Reading a nanobody interface, one round at a time

Target, a nuclear transport factor 2 family protein from Sphingobium: MSREESAVEAIRNLKGRYFRVIDTKCFDELHDMLTEDAYFDLDDIVDRGPDGSILAPAQLAELFPGNQPAVVRGRADMVAFITAALSPVISIHHGFTPEIEVEGDSAKAIWPMEDIFFERAPPHGRIRQAYGHYVDVYRREGGVWRIAGQSLSFLHQRWFGKEGQAK
Starting nanobody, the first template, numbered sequentially like the target: DVQLVESGGGLVQAGGSLGLSCAASGTTLRIFGAGWYRQAPGKQREMVATSNDLDLPDYADSAKGRFTISRDNAKNTVYLQMNSLKPEDTAVYYCNYFAAPGRGNLKLYWGQGTQVTVSS

Modelled complex:
């Protein structure tokens, strides 16, 4: 196995482990999977307007002109954010065949993905399905590959009300 | 400059109720999550209730069925309604927010805390 093939396998295992860790809520394991300066670009995260309505990113930009894309910077804040975001839900993240490019101790990957959120309380109603891509950057530190950055972009989202109906 | 101010704490008898509030100030806020935590003397801070970026709650086992987290987005305020209070709920209660003021990055902000004392 070439050096590049070994790096690709390590990166595939790393991302698979990331999905398992966040979905099983073993959030303390994230600290060793991220570089100290890791970032999470959350630009496609839906936010709320002054009346409490959910806003798409374009609507958010109109109401709050001059806002920057939402980026969480630093390992500690990134772990804290992911923990708070996912602890209230049953989350299922699936990644699919990636495009991975390795250059020395750096790598980039594009992961087609889907996620599905359910309520934790029975009957575990569906909350949201989303489809899109992770665009990740990786760095090898002391022989270990870590996530140095993630950007999540959604092509499509479906929201569900009570009883699992689409909204 | 984001400031968090908790209020609503105090002394209450066992079986009673208290409502806590946590107001976030600032000209423009993008709030991505909020939580209530507590710390009793000699113990570590523990999660009580959280509300994520989808406004979905999670609760510690000790709080389920008794406490309710809610949010008034027009006021940038998060609430904790505490019912059926027990002496074990005595602690300093802290709120936190993940928020981005204006053009800033998302940060985790903490309030200074409010005392809740439940007498038997």
């Amino acid at each position: 196995m070439s050096r590049e093939e070994s790096a690709v396998e390590a990166i595939r295992n790393l991302k698979g482990r990331y999905f398992r860790v966040i979905d099983t809520k073993c959030f303390d394991e994230l600290h060793d999977m991220l570089t100290e300066d890791a970032y999470f670009d959350l630009d496609d995260i839906v936010d709320r307007g002054p009346d409490g309505s959910i806003l798409a990113p374009a609507q958010l930009a109109e109401l709050f002109p001059g806002n920057q894309p939402a980026v969480v910077r630093g390992r500690a804040d990134m772990v804290a954010f992911i923990t708070a975001a996912l602890s209230p839900v049953i989350s299922i993240h699936h990644g699919f065949t990636p495009e991975i490019e390795v250059e020395g101790d750096s790598a980039k990957a594009i992961w087609p993905m889907e996620d599905i959120f359910f309520e934790r309380a029975p009957p575990h109603g569906r909350i949201r399905q989303a489809y899109g891509h992770y665009v990740d950057v990786y760095r090898r530190e002391g022989g270990v590959w870590r996530i140095a950055g993630q950007s999540l972009s959604f092509l499509h989202q479906r929201w569900f009300g009570k009883e699992g109906q689409a909204k | 400059d984001v400031q968090l101010v908790e209020s609503g704490g105090g002394l209450v008898q066992a079986g009673g109720s208290l409502g806590l509030s946590c107001a976030a100030s600032g000209t423009t806020l993008r709030i991505f999550g909020a939580g209530w935590y507590r710390q009793a003397p000699g113990k570590q801070r523990e999660m009580v209730a959280t509300s994520n970026d989808l406004d979905l709650p999670d609760y510690a086992d000790s709080a389920k069925g008794r406490f309710t987290i809610s949010r008034d987005n027009a006021k940038n305020t998060v609430y904790l309604q505490m019912n059926s209070l027990k002496p074990e709920d005595t602690a300093v209660y802290y709120c936190n927010y993940f928020a981005a003021p204006g053009r800033g990055n998302l940060k985790l902000y903490w309030g200074q805390g409010t005392q809740v004392t439940v007498s038997s």
All structures and all effects on binding described here come from a structure prediction model's judgment of the interface; none was measured.

Q: F32Y + L54V + D58V changes one residue in CDR1, the first binding loop, and two in CDR2, the second. How does the template respond?
A: Predicted binding is greatly reduced, so the template stays as it was. In the template, the binder's Phe32 rests on target Ala70, Leu54 fills a greasy patch of Phe117 and Trp159, and Asp58 hydrogen-bonds to Ser87 beside Pro88. With all three replaced, the model finds no placement it trusts. One likely factor is that Val58 has no polar group to offer Ser87, but the round can't separate the three.

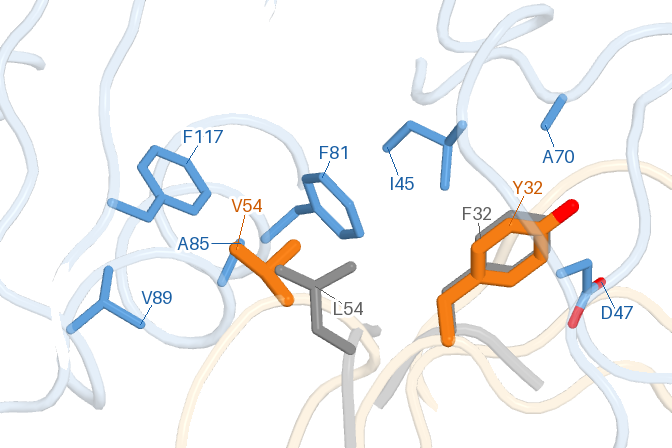
Close-up of L54V + F32Y laid onto the template's pose, old side chains gray, new ones orange, and target residues, including Ala70, Phe117 and Val89, blue. Dashes in these pictures mark polar contacts in a single prediction; some don't hold up in repeat predictions, and the text doesn't count them.

Q: L29I + R30F + N105Y makes two neighboring changes in CDR1 and one in CDR3, the third binding loop. What does the model expect?
A: This variant is less likely to bind, by the model, and the template is kept. Arg30 had a salt bridge with target Asp47, Asn105 lay against Arg73, and Leu29 only grazed Phe64. None of these contacts is reliably placed afterward. Phe30 carries no charge to pair with Asp47, which may be part of the cost.

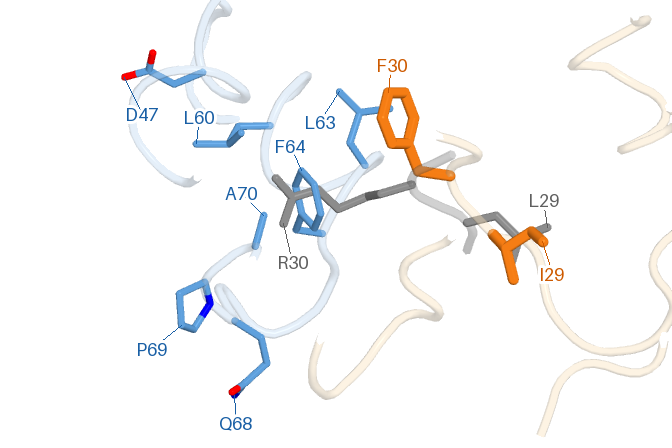
Close-up of R30F + L29I with target residues Asp47, Leu60, Phe64 and Ala70 among those drawn.

Q: D58Q + F98Y + L106A + K107I touches CDR2 once and CDR3 three times. Is the set tolerated?
A: No, it is predicted to be strongly damaging, and the template is unchanged. Phe98 sat against Ala80 and Phe81 on a target helix. Leu106 packed on Val71 and Val72, its backbone paired with that of Val71. Asp58 held Ser87, while Lys107 made only slight contact with Asp77. The small Ala106 probably covers less of the greasy strand than leucine did, though four changes at once leave the blame shared.

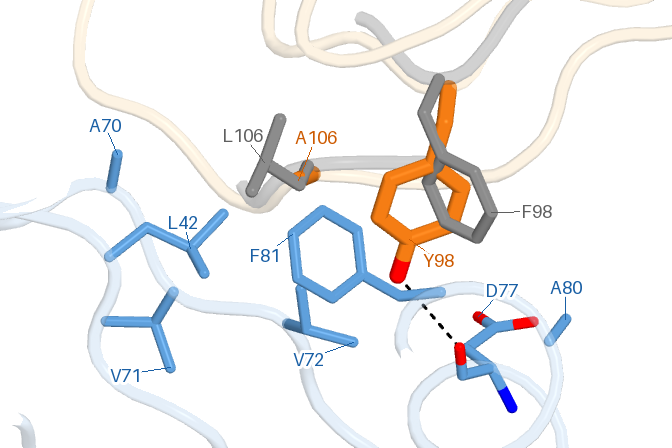
Close-up of F98Y + L106A with target residues Ala70, Val71, Val72, Ala80 and Phe81 among those drawn.

Q: T28I + L56I places isoleucine at one position in CDR1 and one in CDR2. Which way does the prediction move?
A: Predicted binding is essentially unchanged, and the template is retained. Residue 28 gives up its contact with target Phe64. Ile56 keeps Leu56's contacts with Pro88 and Ile127 and adds Val89, while the binder's Asp58 loses its packing on Ser87. Leucine and isoleucine are alike in size and greasiness, which fits the small effect at 56.

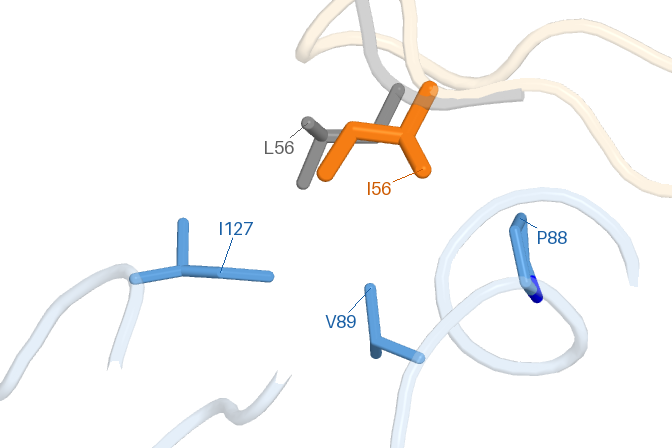
Close-up of L56I with target residues Pro88, Val89 and Ile127.

Q: I31Y + R103N + N105L alters CDR1 once and CDR3 twice. What becomes of predicted binding?
A: It drops sharply, and the template carries on without these substitutions. Ile31 had no steady contact to lose. Arg103 leaned on target Gly66 and Asn105 on Arg73, and neither replacement is confidently placed. These modest contacts don't explain so large a fall, and the round doesn't show which substitution matters most.

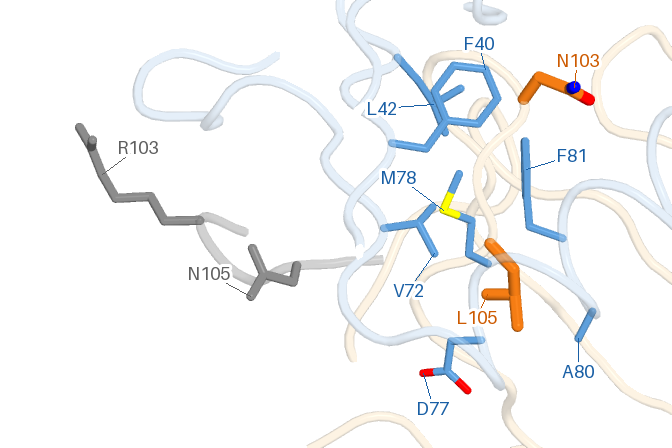
Close-up of R103N + N105L laid onto the template's pose, with target residues Leu42, Val72, Asp77 and Phe81 among those drawn.

Q: L56P + F98R + K107R changes one CDR2 residue and two in CDR3. Does the model accept it?
A: The combination is predicted to be highly damaging, so the template stands. Leu56 had packed on Pro88 and Ile127, and Phe98 on Ala80 and Phe81; Lys107 was at most a light neighbor of Asp77. Arg98 puts a positive charge where an aromatic ring had met greasy target residues, a plausible source of trouble, but L56P may contribute too.

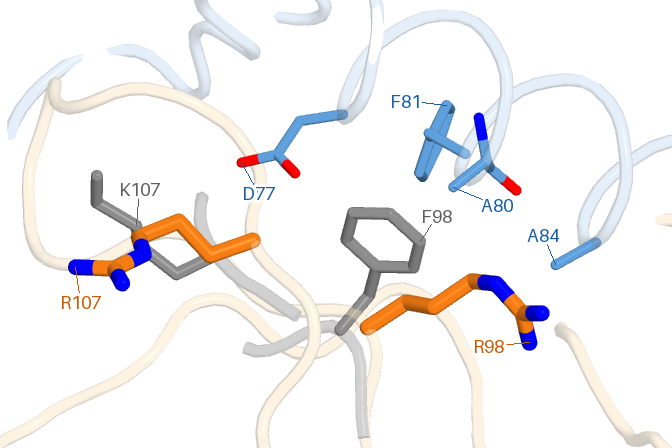
Close-up of F98R + K107R laid onto the template's pose, with target residues Asp77, Ala80, Phe81 and Ala84.

Q: D55G + D58E + N105D + K107D works on two CDR2 positions and two CDR3 positions. How does it fare?
A: Far less likely to bind, by the model; the template remains. Asp58 had bonded to Ser87 and Asn105 had packed on Arg73, while Asp55 and Lys107 were only slightly in touch with Arg48 and Asp77. K107D brings a negative charge near the target's own negative Asp77, so repulsion may play a part. No single substitution can be convicted from this mixture.

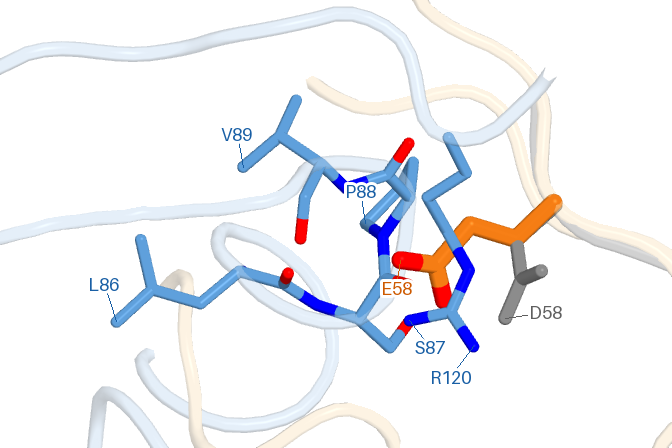
Close-up of D58E laid onto the template's pose, with target residues Leu86, Ser87, Pro88, Val89 and Arg120.

Q: L56F + P57A + F98L pairs two adjacent CDR2 changes with one in CDR3. What is the verdict?
A: Predicted binding is heavily reduced, and the template is not replaced. Before the change, Leu56 covered Pro88 and Ile127, Pro57 just reached Pro88, and Phe98 lay on Ala80 and Phe81. Leu98 is still greasy but lacks the aromatic ring, which may matter against that helix. The effect of Phe56 can't be read separately here.

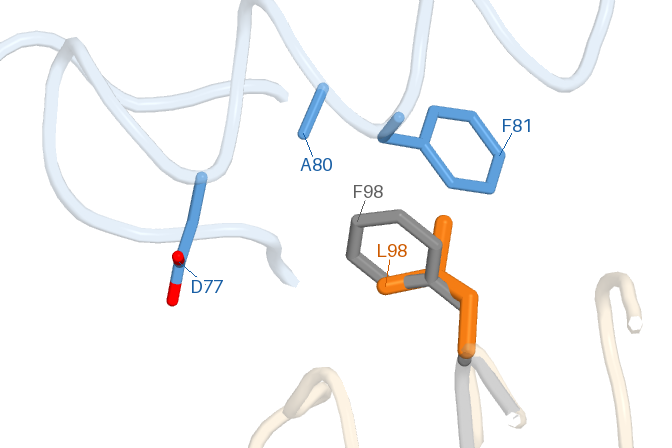
Close-up of F98L laid onto the template's pose, with target residues Asp77, Ala80 and Phe81.

Q: T28I + L54V combines a CDR1 substitution already seen in round four with a CDR2 one from round one. What follows?
A: A large predicted loss follows, and the template holds. Leu54 had packed on target Phe117 and Trp159, and Thr28 on Phe64. Since T28I was tolerated alongside L56I, suspicion falls mainly on L54V: valine is smaller and probably fills the patch less well. That comparison is suggestive, not proof, because the partners differ.

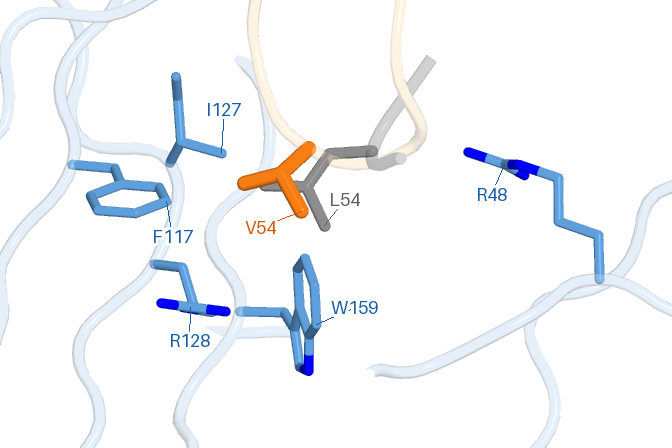
Close-up of L54V laid onto the template's pose, with target residues Arg48, Phe117, Ile127, Arg128 and Trp159.

Q: F32N + L56V + L106D spreads one change over each of the three binding loops. How does the template take it?
A: Badly: the set is predicted to be very damaging and is dropped. Phe32 had rested on Ala70, Leu56 on Pro88 and Ile127, and Leu106 on Val71 and Val72. Asp106 would set a negative charge against two greasy valines, a likely mismatch. Asn32 also trades an aromatic ring for a polar group, so the loss isn't assigned to one position.

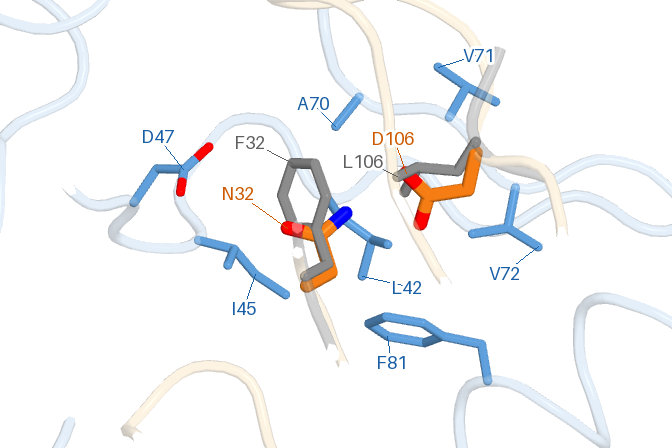
Close-up of L106D + F32N laid onto the template's pose, with target residues Asp47, Ala70, Val71, Val72 and Phe81 among those drawn.

Q: D58E + A100Q changes one residue in CDR2 and one in CDR3. What does the model make of the pair?
A: Predicted binding is greatly improved, and both substitutions enter the template. Ala100 had no steady contact; the side chain of Gln100 hydrogen-bonds to the backbone of target Pro69 and packs on Ala70. Glu58 still packs on Ser87 and Pro88 but loses the bond to Ser87. Elsewhere, Arg30 switches its salt bridge from Asp47 to Asp43, Phe32 gains Val46, and Leu106 loses its backbone pairing with Val71. Gln100's new polar contact may help, yet the gain belongs to the pair.

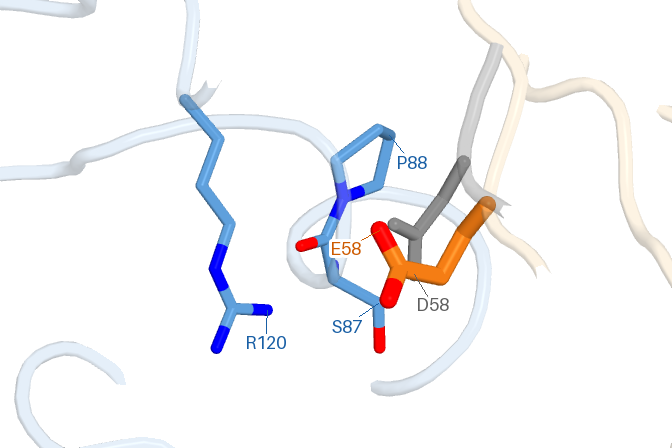
Close-up of D58E with target residues Ser87, Pro88 and Arg120.

Q: R30M + F32N alters two CDR1 positions in the updated template. Is CDR1 open to this?
A: Not by this prediction: the change is strongly damaging, and the template keeps Arg30 and Phe32. Arg30 had a salt bridge with Asp43, a hydrogen bond to the backbone of Val46 and packing on Phe64; Phe32 touched Val46 and Ala70. Uncharged Met30 can't replace the salt bridge, which probably contributes, as may the loss of the ring at 32.

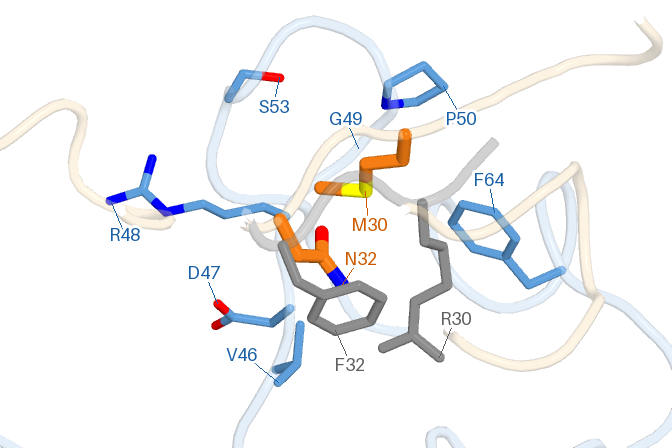
Close-up of R30M + F32N laid onto the template's pose, with target residues Val46, Asp47 and Phe64 among those drawn.

Q: F32P + L54I + L106A + L108A changes all three loops, twice in CDR3. Where does predicted binding go?
A: Far down, leaving the template as it was. The lost partners are Val46 and Ala70 for Phe32, Trp159 for Leu54, and Ala70, Val71 and Val72 for Leu106; Leu108 had little contact with Asp77. Most of these substitutions shrink a greasy side chain, so poorer coverage is a reasonable inference, without saying which one costs most.

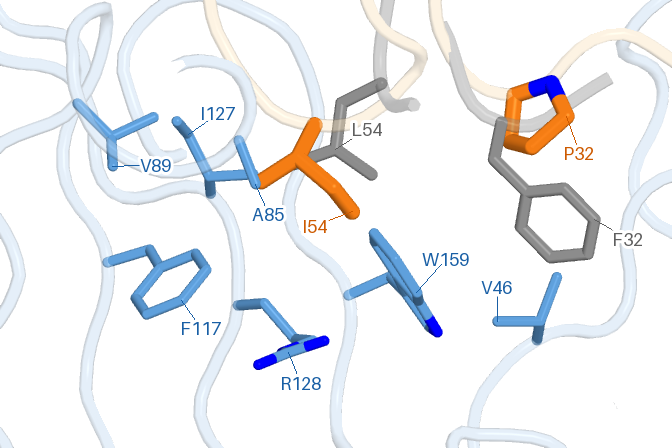
Close-up of L54I + F32P laid onto the template's pose, with target residues Val46, Phe117, Arg128 and Trp159 among those drawn.

Q: L56F + P57T + L106I makes two adjacent changes in CDR2 and one in CDR3. Does the model favor them?
A: Yes, the trio is predicted to be advantageous and joins the template. Leu56 had touched only Pro88; Phe56 instead packs on Val89, Phe117, Glu119, Arg126 and Trp159. Ile106 keeps Ala70, Val71 and Val72, adds Phe81 and regains the backbone pairing with Val71. Thr57 is as peripheral as Pro57 was. Glu58 now bonds to Ser87, and the backbone of Asp55 to Arg126. The larger aromatic Phe56 probably helps by covering more surface, but the three arrived together.

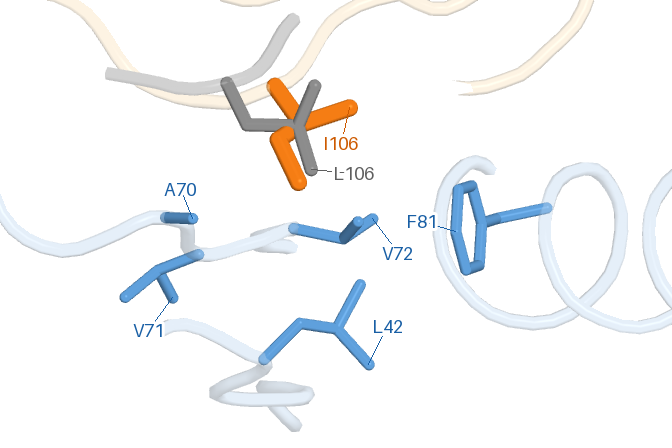
Close-up of L106I with target residues Leu42, Ala70, Val71, Val72 and Phe81.

Q: F56L + T57P + N105D returns two CDR2 positions to their starting residues and adds a CDR3 change. What is the effect?
A: This version is less likely to bind, by the model, so Phe56, Thr57 and Asn105 stay. Leu56 falls back to Pro88 alone, and the contacts of Asp55 with Arg126 and Lys167 disappear, as does Glu58's bond to Ser87. Asp105 does gain a salt bridge with Arg73, as opposite charges allow. That gain evidently doesn't offset the rest, which supports keeping Phe56 and Thr57 as a pair.

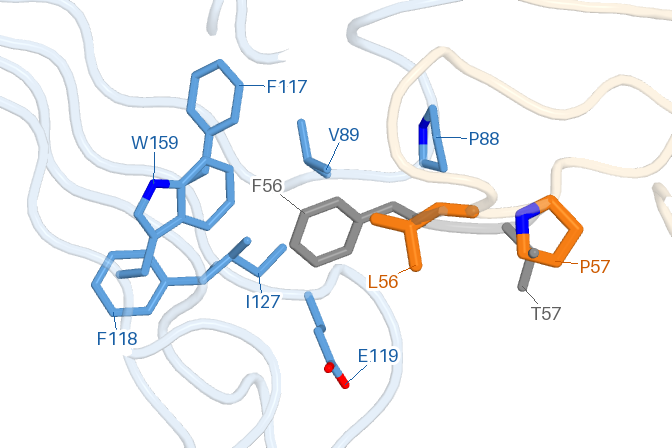
Close-up of F56L + T57P with target residues Pro88, Val89, Phe117, Glu119 and Trp159 among those drawn.

Q: D53F + D55G + G102E + N105D puts two changes in CDR2 and two in CDR3. What does the prediction say?
A: Predicted binding is improved, and all four become part of the template. Asp53 had no steady contact, whereas Phe53 packs on Ile45, Ala85 and Phe117. Gly55 keeps the backbone hydrogen bond to Arg126 but gives up Lys167. The backbones of Glu102 and Gly104 now bond to Gln68, and Asp105 forms a salt bridge with Arg73. A greasy ring suits Phe53's new neighbors better than a charge would, a likely part of a shared gain.

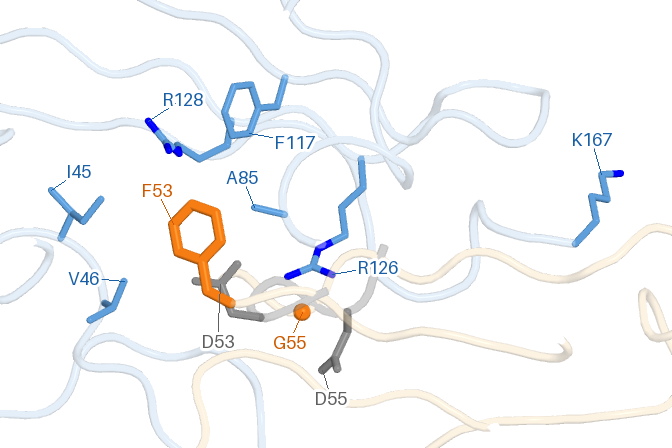
Close-up of D53F + D55G with target residues Ile45, Ala85, Phe117, Arg126 and Lys167 among those drawn.

The last template is the best design overall, with predicted binding far better than the start's: DVQLVESGGGLVQAGGSLGLSCAASGTTLRIFGAGWYRQAPGKQREMVATSNFLGFTEYADSAKGRFTISRDNAKNTVYLQMNSLKPEDTAVYYCNYFAQPERGDIKLYWGQGTQVTVSS

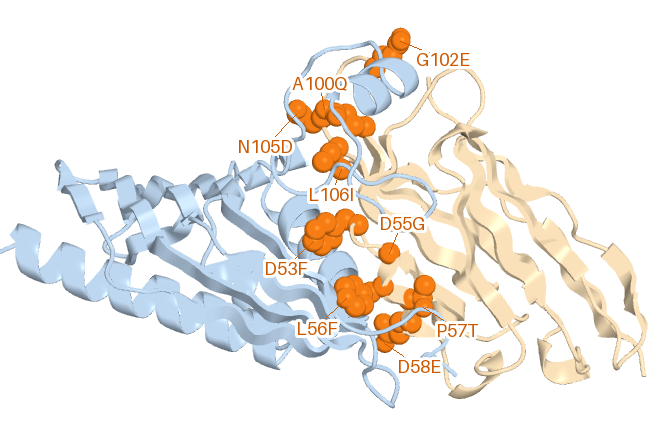
The whole final complex, target pale blue and binder pale orange, with side chains that differ from the start as orange spheres.

What does this target want from a binder? The predictions favor greasy side chains at the center of the contact. Phe32 meets Val46, Ala70 and Phe81; Phe98 meets Ala80, Phe81 and Ala84; and Leu54 meets Phe117 and Trp159. Every set that altered one of these did worse, always in company, with the case against L54V the clearest. Position 106 favors leucine or isoleucine over alanine or aspartate. In CDR2, Phe53 and Phe56 look favorable, although Phe56 also appeared in a failed set with F98L.

Around that core, the predictions favor matched charge and polarity: positive Arg30 near Asp43 and Asp47, Asp105 near Arg73, and Glu58 near Ser87 and Arg120. Gln100 suits the edge by Pro69. Asp105 and Glu58 each also appeared in losing sets, so their value seems to depend on context.

What the predictions advise against is trimming or charging the greasy core, removing Arg30's charge, or placing a negative charge at 107 near Asp77, though that last warning rests on one mixed round. Whether any of these designs really binds remains unknown.